The surface that the binder covers on this target, an HTH hxlR-type domain-containing protein, runs from a group of helices across a pair of strands to a proline-rich loop. Arginines give part of it a positive charge, while the loop and the neighboring valines are nonpolar. The binder is a minibinder of 94 residues. All structures and changes in binding described here come from computation, and no measurement has confirmed them.

Target sequence: MQTDVNKERICPVAKTLSLIGGKWKGLLIYRLIDGKKRFNELQRMNPRISHRSLTLQLRELEASGLIKRTVYPVIPPKVEYELTELGQSMKPIIIAMYQWGRDYQDKESEGTASAKQTR

Starting binder sequence: SQEEEDAETKAKYQEEIKNSEELAEYFKKKFAALKSKKARRKYKKKAKKLLRKYMKYVIRELKENAKSKVAVKELKKLYKLLQEQLKEVEALKD

The binder's first helix lies along the site, from the target's R38, F39 and N40 to its R59 and R69, passing over V71 and V79. Its second helix meets the target loop that carries P73, I75, P76 and P77. Each design is made from the running best, initially the starting binder, and every substitution is in the binder.

The first design carries E15->L. In the first helix, E15 forms a salt bridge with the target's R38, rests against N40 and hydrogen bonds to its backbone. In comparison to the running best, this binder shows a predicted loss of affinity. Leucine touches target F39 and N40 but can make neither polar bond, and the binder's A11 and E25 lose their links to target N40 and R59. The added nonpolar contact apparently does not repay these losses.

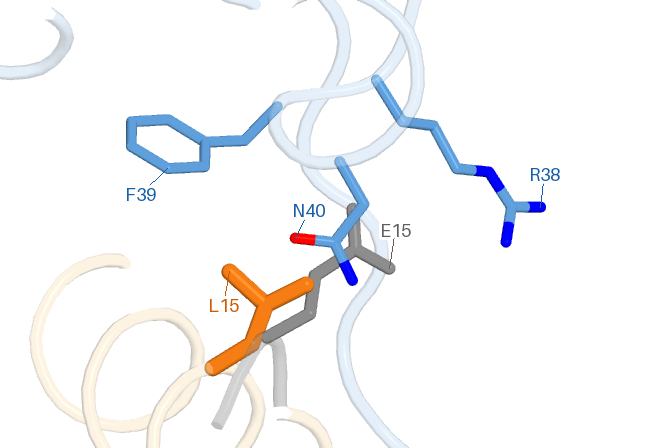
E15->L beside target R38, F39 and N40, with the old side chain in gray, the new one in orange and the target's residues in blue. Here and below, any dashes link polar atoms that lie close in one sampled model; the discussion ignores those that don't recur across predictions.

The next design combines K18->W and E25->W in the first helix. K18 lies on the target's F39, near the like charge of R69, and E25 pairs with R59. With both substitutions, the complex is expected to form much less readily. W18 meets target H51 instead of F39, W25 leans on R59 without a salt bridge, and binder E15 loses its hydrogen bond to target N40. Bulk or lost charge pairing could be responsible.

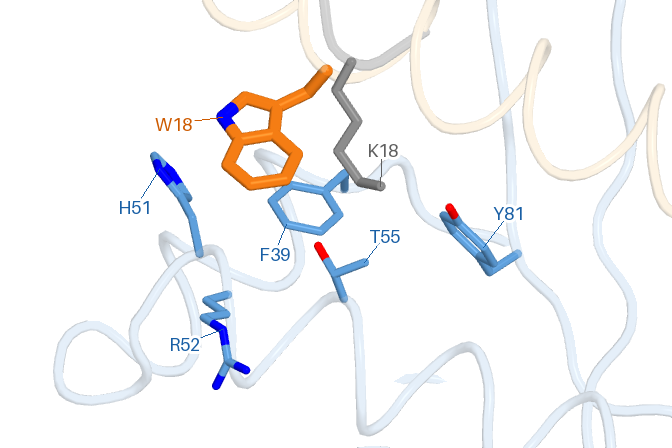
K18->W with target F39, H51, R52, T55 and Y81.

E15->L returns alongside N19->D. E15 bonds to the target's R38 and N40, while N19, a turn further along, sits on P77 and V79 and hydrogen bonds to the P77 backbone. There is reason to expect that the pair makes binding weaker. L15 touches only target N40. D19 takes over the salt bridge to R38 but, lacking an amide hydrogen to donate, gives up the bond to P77. The relocated charge does not seem to make up the difference.

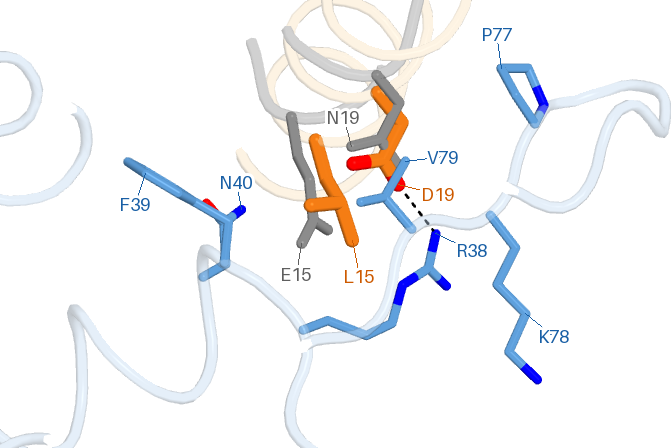
N19->D and E15->L with target R38, F39, N40, P77, K78 and V79.

N19->V alone replaces the asparagine that bonds to the target's P77 backbone and lies against V79. On computed evidence, it seems to hurt binding severely. No reliable placement of the binder emerges, so its new contacts are unknown. Valine might appear suited to such nonpolar neighbors, but it has no side-chain hydrogen bond to offer and branches close to the backbone, and either feature may matter.

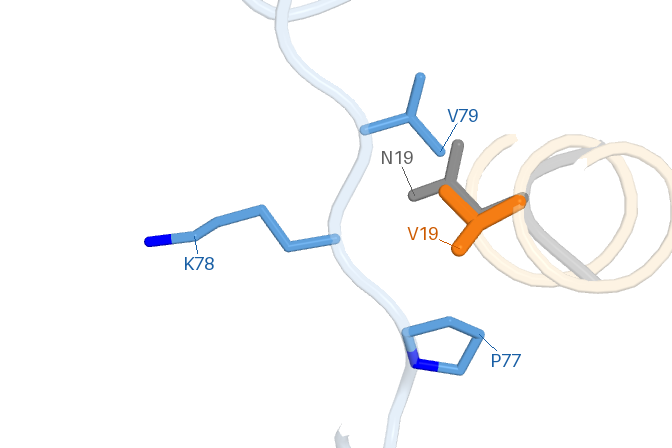
N19->V laid onto the earlier design's pose, with target P77, K78 and V79.

K18->Y and N19->Y put aromatic rings where the lysine touches the target's F39 and the asparagine touches P77 and V79. Relative to the running best, the modelled loss of affinity is large. The position of the binder on the target is uncertain. Adjacent tyrosines may crowd the interface, although their separate effects cannot be told apart.

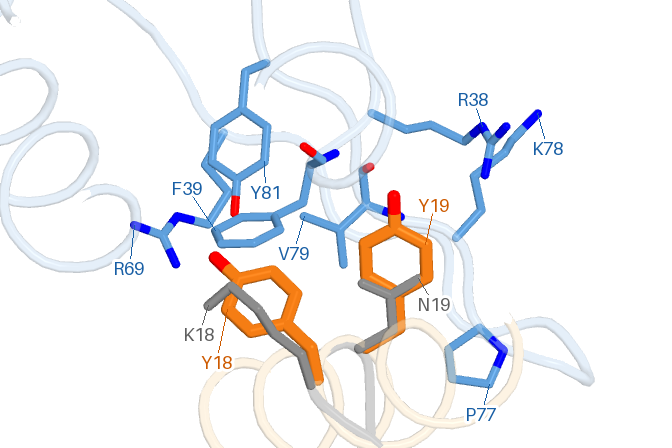
N19->Y and K18->Y laid onto the earlier design's pose, with target R38, F39, R69, P77, K78, V79 and Y81.

In the second helix, L50->A shortens a side chain that rests on the target's P73 and I75. If the binder undergoes this substitution, its complex is predicted to form less readily. Alanine only grazes I75, and the salt bridge from binder E25 to target R59 also disappears. The loop probably needs a side chain long enough to cover its nonpolar surface.

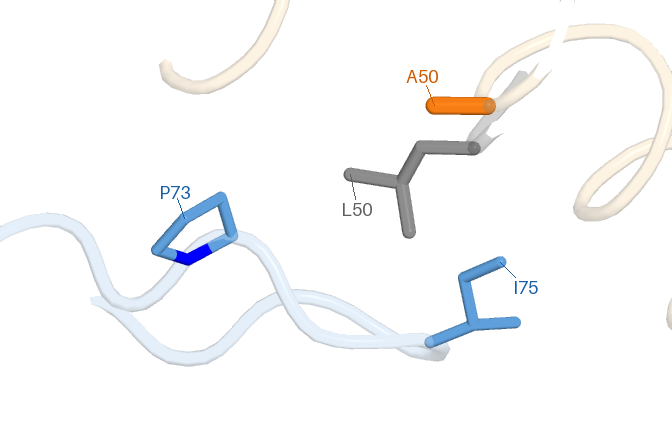
L50->A with target P73 and I75.

E15->R and Y54->R alter both helices. E15 pairs with the target's R38 and bonds to N40, and Y54 spreads over I75, P76 and P77. The calculations give reason to expect much weaker binding, and they yield no dependable arrangement of the complex. Plausibly, R15 brings positive charge toward target R38 while R54 is a poor replacement for a ring on the nonpolar loop.

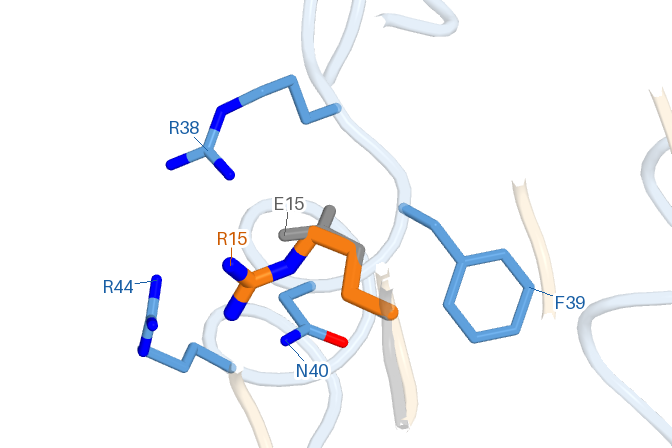
E15->R laid onto the earlier design's pose, with target R38, F39, N40 and R44.

Another design joins E15->D to E22->R. E15 reaches the target's R38 and N40, while E22, also in the first helix, forms salt bridges with R59 and R69 and touches V79. In the prediction, the pair seems to hurt binding badly. The binder finds no well-defined position. Aspartate may be too short for the bonds that E15 makes, and R22 may be repelled by the target's arginines, but neither effect is isolated.

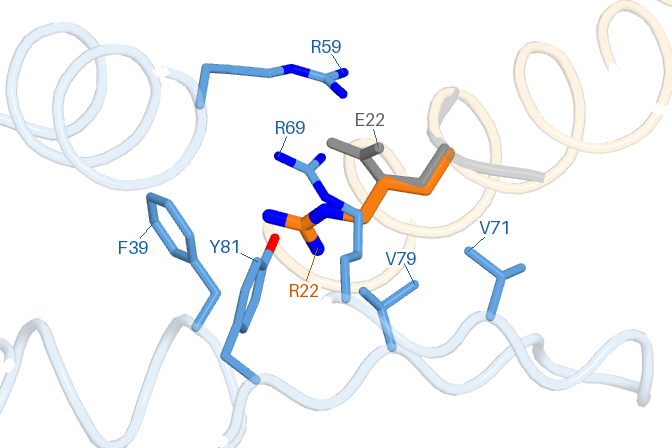
E22->R laid onto the earlier design's pose, with target F39, R59, R69, V71, V79 and Y81.

E22->A trims that same glutamate, which pairs with the target's R59 and R69 and lies against V79, to a methyl group. Compared with the running best, this binder shows a predicted gain in affinity. A22 only brushes target R69, V71 and V79. Binder E25 switches from target R59 to R69, and binder K18 leaves the vicinity of R69 and reaches T55, though binder K29 now lies near R69. The glutamate may have cost more to bury than its salt bridges returned, especially with another acid available nearby. E22->A is carried forward in the new running best.

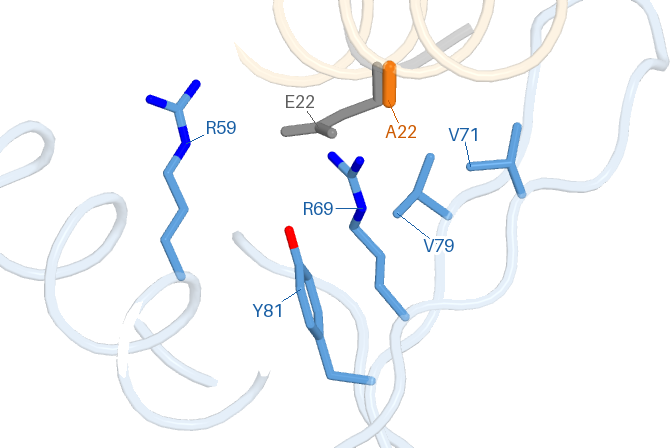
E22->A with target R59, R69, V71, V79 and Y81.

Y54->W enlarges the ring that covers the target's I75, P76 and P77. The modelled complex forms less readily. Tryptophan keeps I75 and P77 but loses P76, which suggests that matching the contour of the loop matters more than ring area.

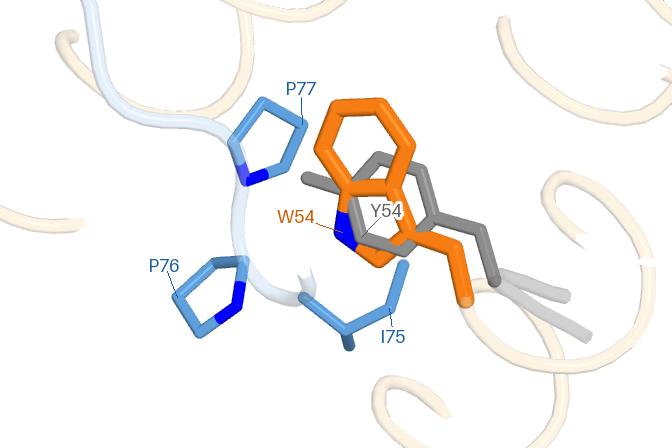
Y54->W with target I75, P76 and P77.

N19->R is paired with E25->S. N19 bonds to the target's P77 backbone, and E25 now forms its salt bridge with R69. Together they are expected to make binding much weaker. R19 keeps the hydrogen bond and the contacts with target P77 and V79, but S25 makes no lasting contact. Binder A11 and E15 also lose polar bonds to the target's R38 to N40 stretch. The missing acid and the bulkier, positive residue at 19 could both contribute.

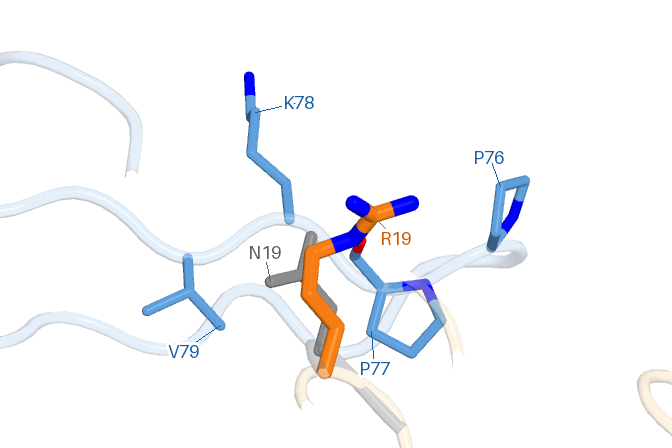
N19->R with target P76, P77, K78 and V79.

E16->F changes a first-helix residue whose only partner is the target's P76. By computation, it seems binding-neutral. Phenylalanine touches the same proline and nothing more, so its ring apparently finds little extra surface to cover. The running best keeps E16.

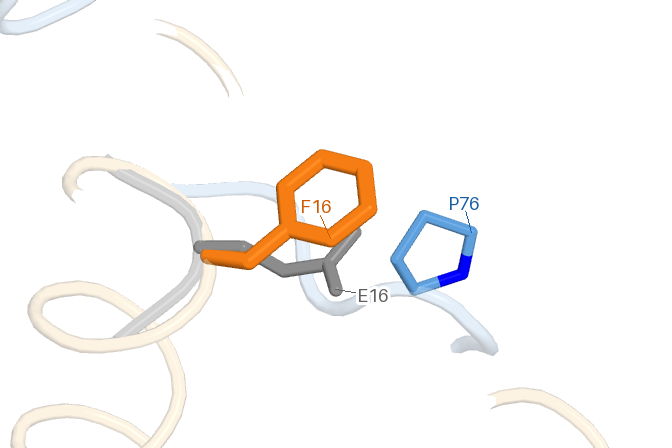
E16->F with target P76.

L50->F and K53->E both face the target loop, where L50 touches P73 and I75, and K53 touches I75. Against the running best, predicted affinity is essentially unchanged. F50 extends to target V74 and binder L23 gains contact with V71, while E53 all but leaves I75. Gains and losses may cancel, or all may be minor. Neither substitution is kept.

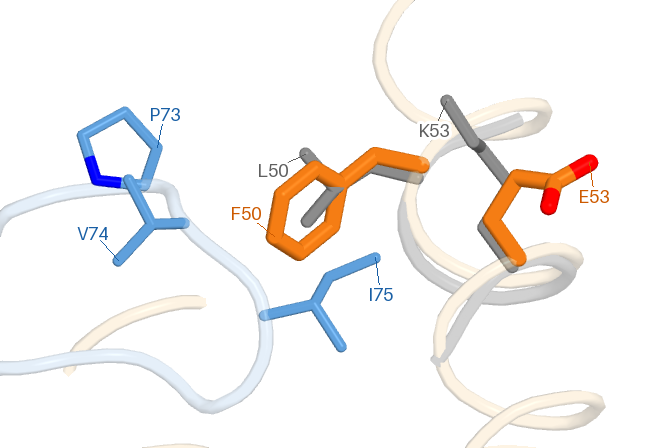
L50->F and K53->E with target P73, V74 and I75.

E16->Q and K18->L remove opposite charges from the first helix. E16 rests on the target's P76, while K18 touches F39 and T55 and hydrogen bonds to the latter. With these substitutions, the complex is predicted to form more readily. Q16 stays on P76, L18 lies on F39 alone, and binder E25 now reaches target R59 as well as R69. Leucine may suit the aromatic ring better, and losing the lysine may ease repulsion from the target's arginines, but the credit belongs to the pair. Both are carried into the new running best.

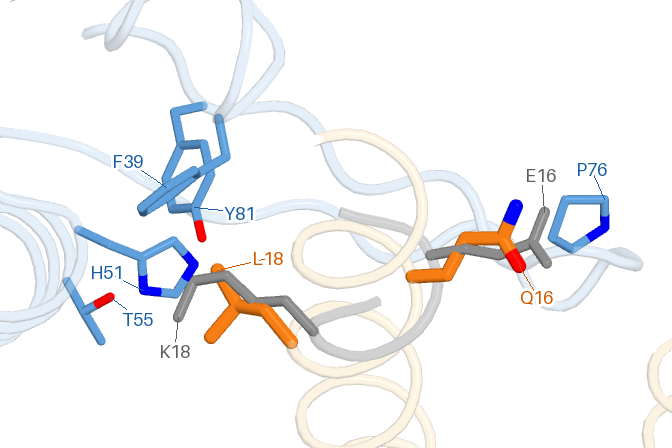
K18->L and E16->Q with target F39, H51, T55, P76 and Y81.

The following design carries E15->F and L23->E. Here E15 hydrogen bonds to the backbone of the target's F39 and N40, and L23, in the first helix, nestles against V71, P73 and P77. There is reason to expect far weaker binding. No trustworthy model of the complex results. Phenylalanine cannot make the glutamate's hydrogen bonds, and E23 would put a charge in a nonpolar patch, so either could be the cause.

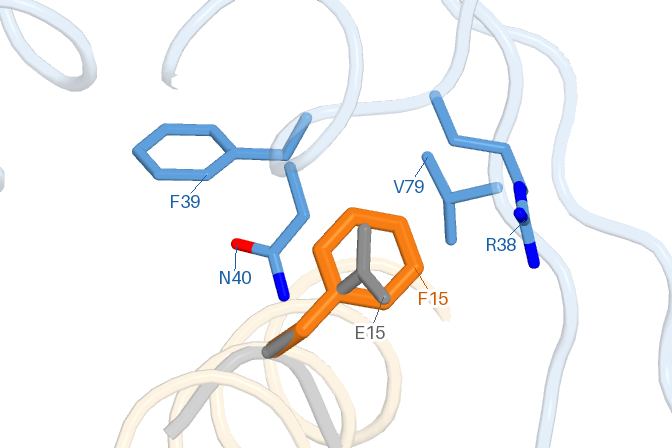
E15->F laid onto the earlier design's pose, with target R38, F39, N40 and V79.

Y54->F removes the hydroxyl from the ring lying on the target's I75, P76 and P77. In the model, it seems to leave binding about the same. Phenylalanine retains these contacts, although binder K53 slips off target I75. The ring, more than the hydroxyl, appears to do the work. The running best keeps Y54.

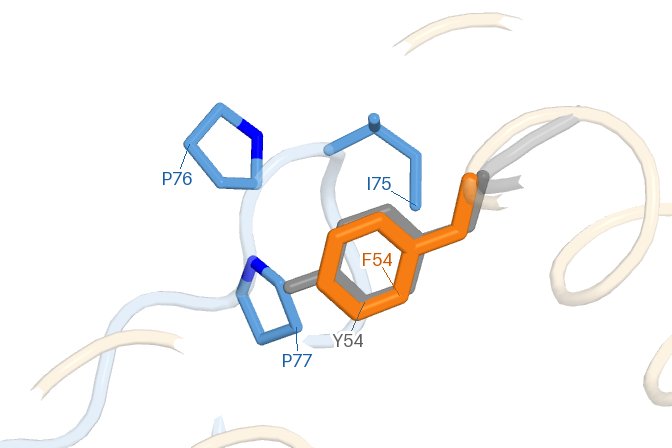
Y54->F with target I75, P76 and P77.

L23->V and E25->R change the leucine on the target's V71, P73 and P77 and the glutamate paired with R59 and R69. In comparison to the running best, this binder shows a large predicted loss of affinity. V23 falls short of target P73, binder Y26 and L50 lose that proline too, and R25 faces the like charges of R59 and R69. Repulsion and looser packing probably both count, in unknown shares.

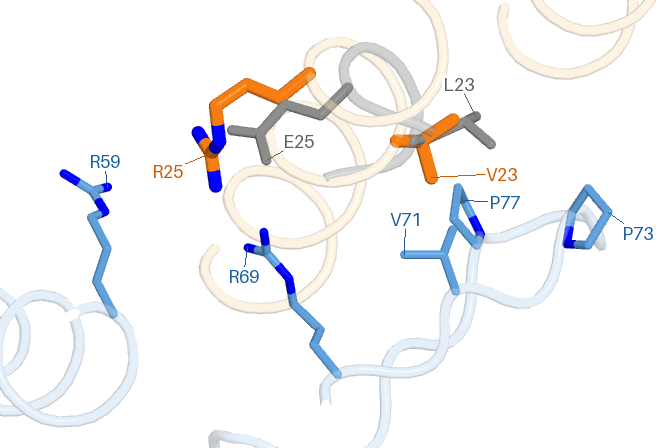
L23->V and E25->R with target R59, R69, V71, P73 and P77.

Q16->I places a branched, nonpolar side chain where glutamine touches the target's P76. The complex is expected to form about as readily as before. Isoleucine keeps just that contact, consistent with a position that tolerates varied chemistry, and the substitution is not retained.

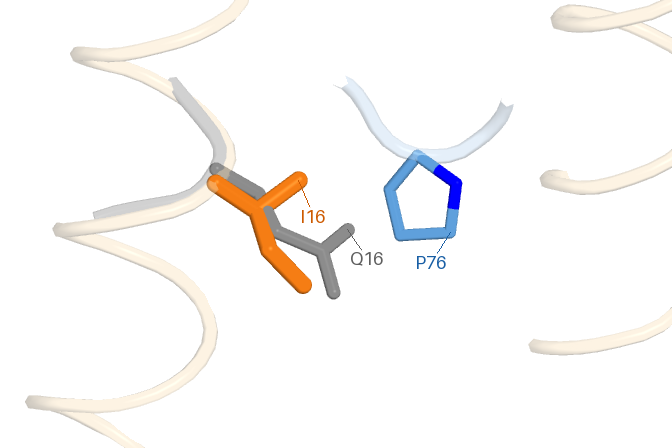
Q16->I with target P76.

The best design overall carries E16->Q, K18->L and E22->A. Its interface is modelled with confidence, and it is predicted to bind far better than the starting binder.

Final binder sequence: SQEEEDAETKAKYQEQILNSEALAEYFKKKFAALKSKKARRKYKKKAKKLLRKYMKYVIRELKENAKSKVAVKELKKLYKLLQEQLKEVEALKD

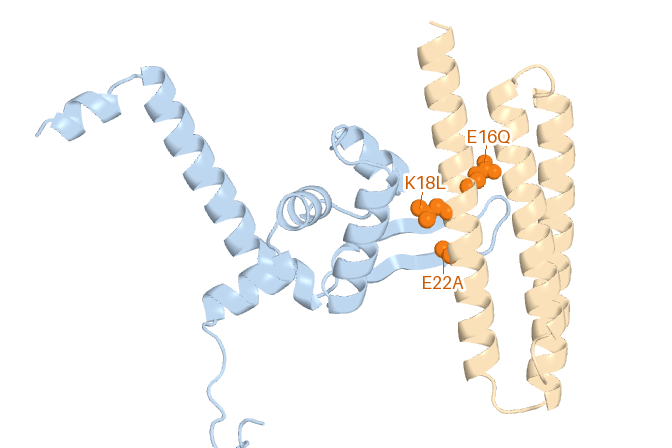
The whole final complex, with the target in pale blue, the binder in pale orange and the side chains that differ from the start as orange spheres.

For this target, the predictions favor polar anchors set beside close nonpolar packing. In the binder's first helix, they favor E15, bonded to the backbone of target F39 and N40, and N19, bonded to the backbone of P77. They also favor an acid at 25, facing target R59 and R69, and a small, uncharged residue at 22. Every design that replaces E15, N19 or E25 is predicted to bind less well, though E25 is never changed alone. Leucine at 18, against target F39, is favored in company with Q16, and position 16 otherwise appears permissive.

Around the target's proline-rich loop, the predictions favor leucine at binder position 23, a substantial nonpolar side chain at 50, and tyrosine or phenylalanine at 54. Binder Y26 and Y57 also lie on the loop but are untested. The predictions argue against alanine at 50, tryptophan at 54 and valine at 19. Less directly, because the evidence comes from paired substitutions, they argue against large aromatics at 18 and 19, charge at 23 or 54, and positive side chains facing the target's arginines.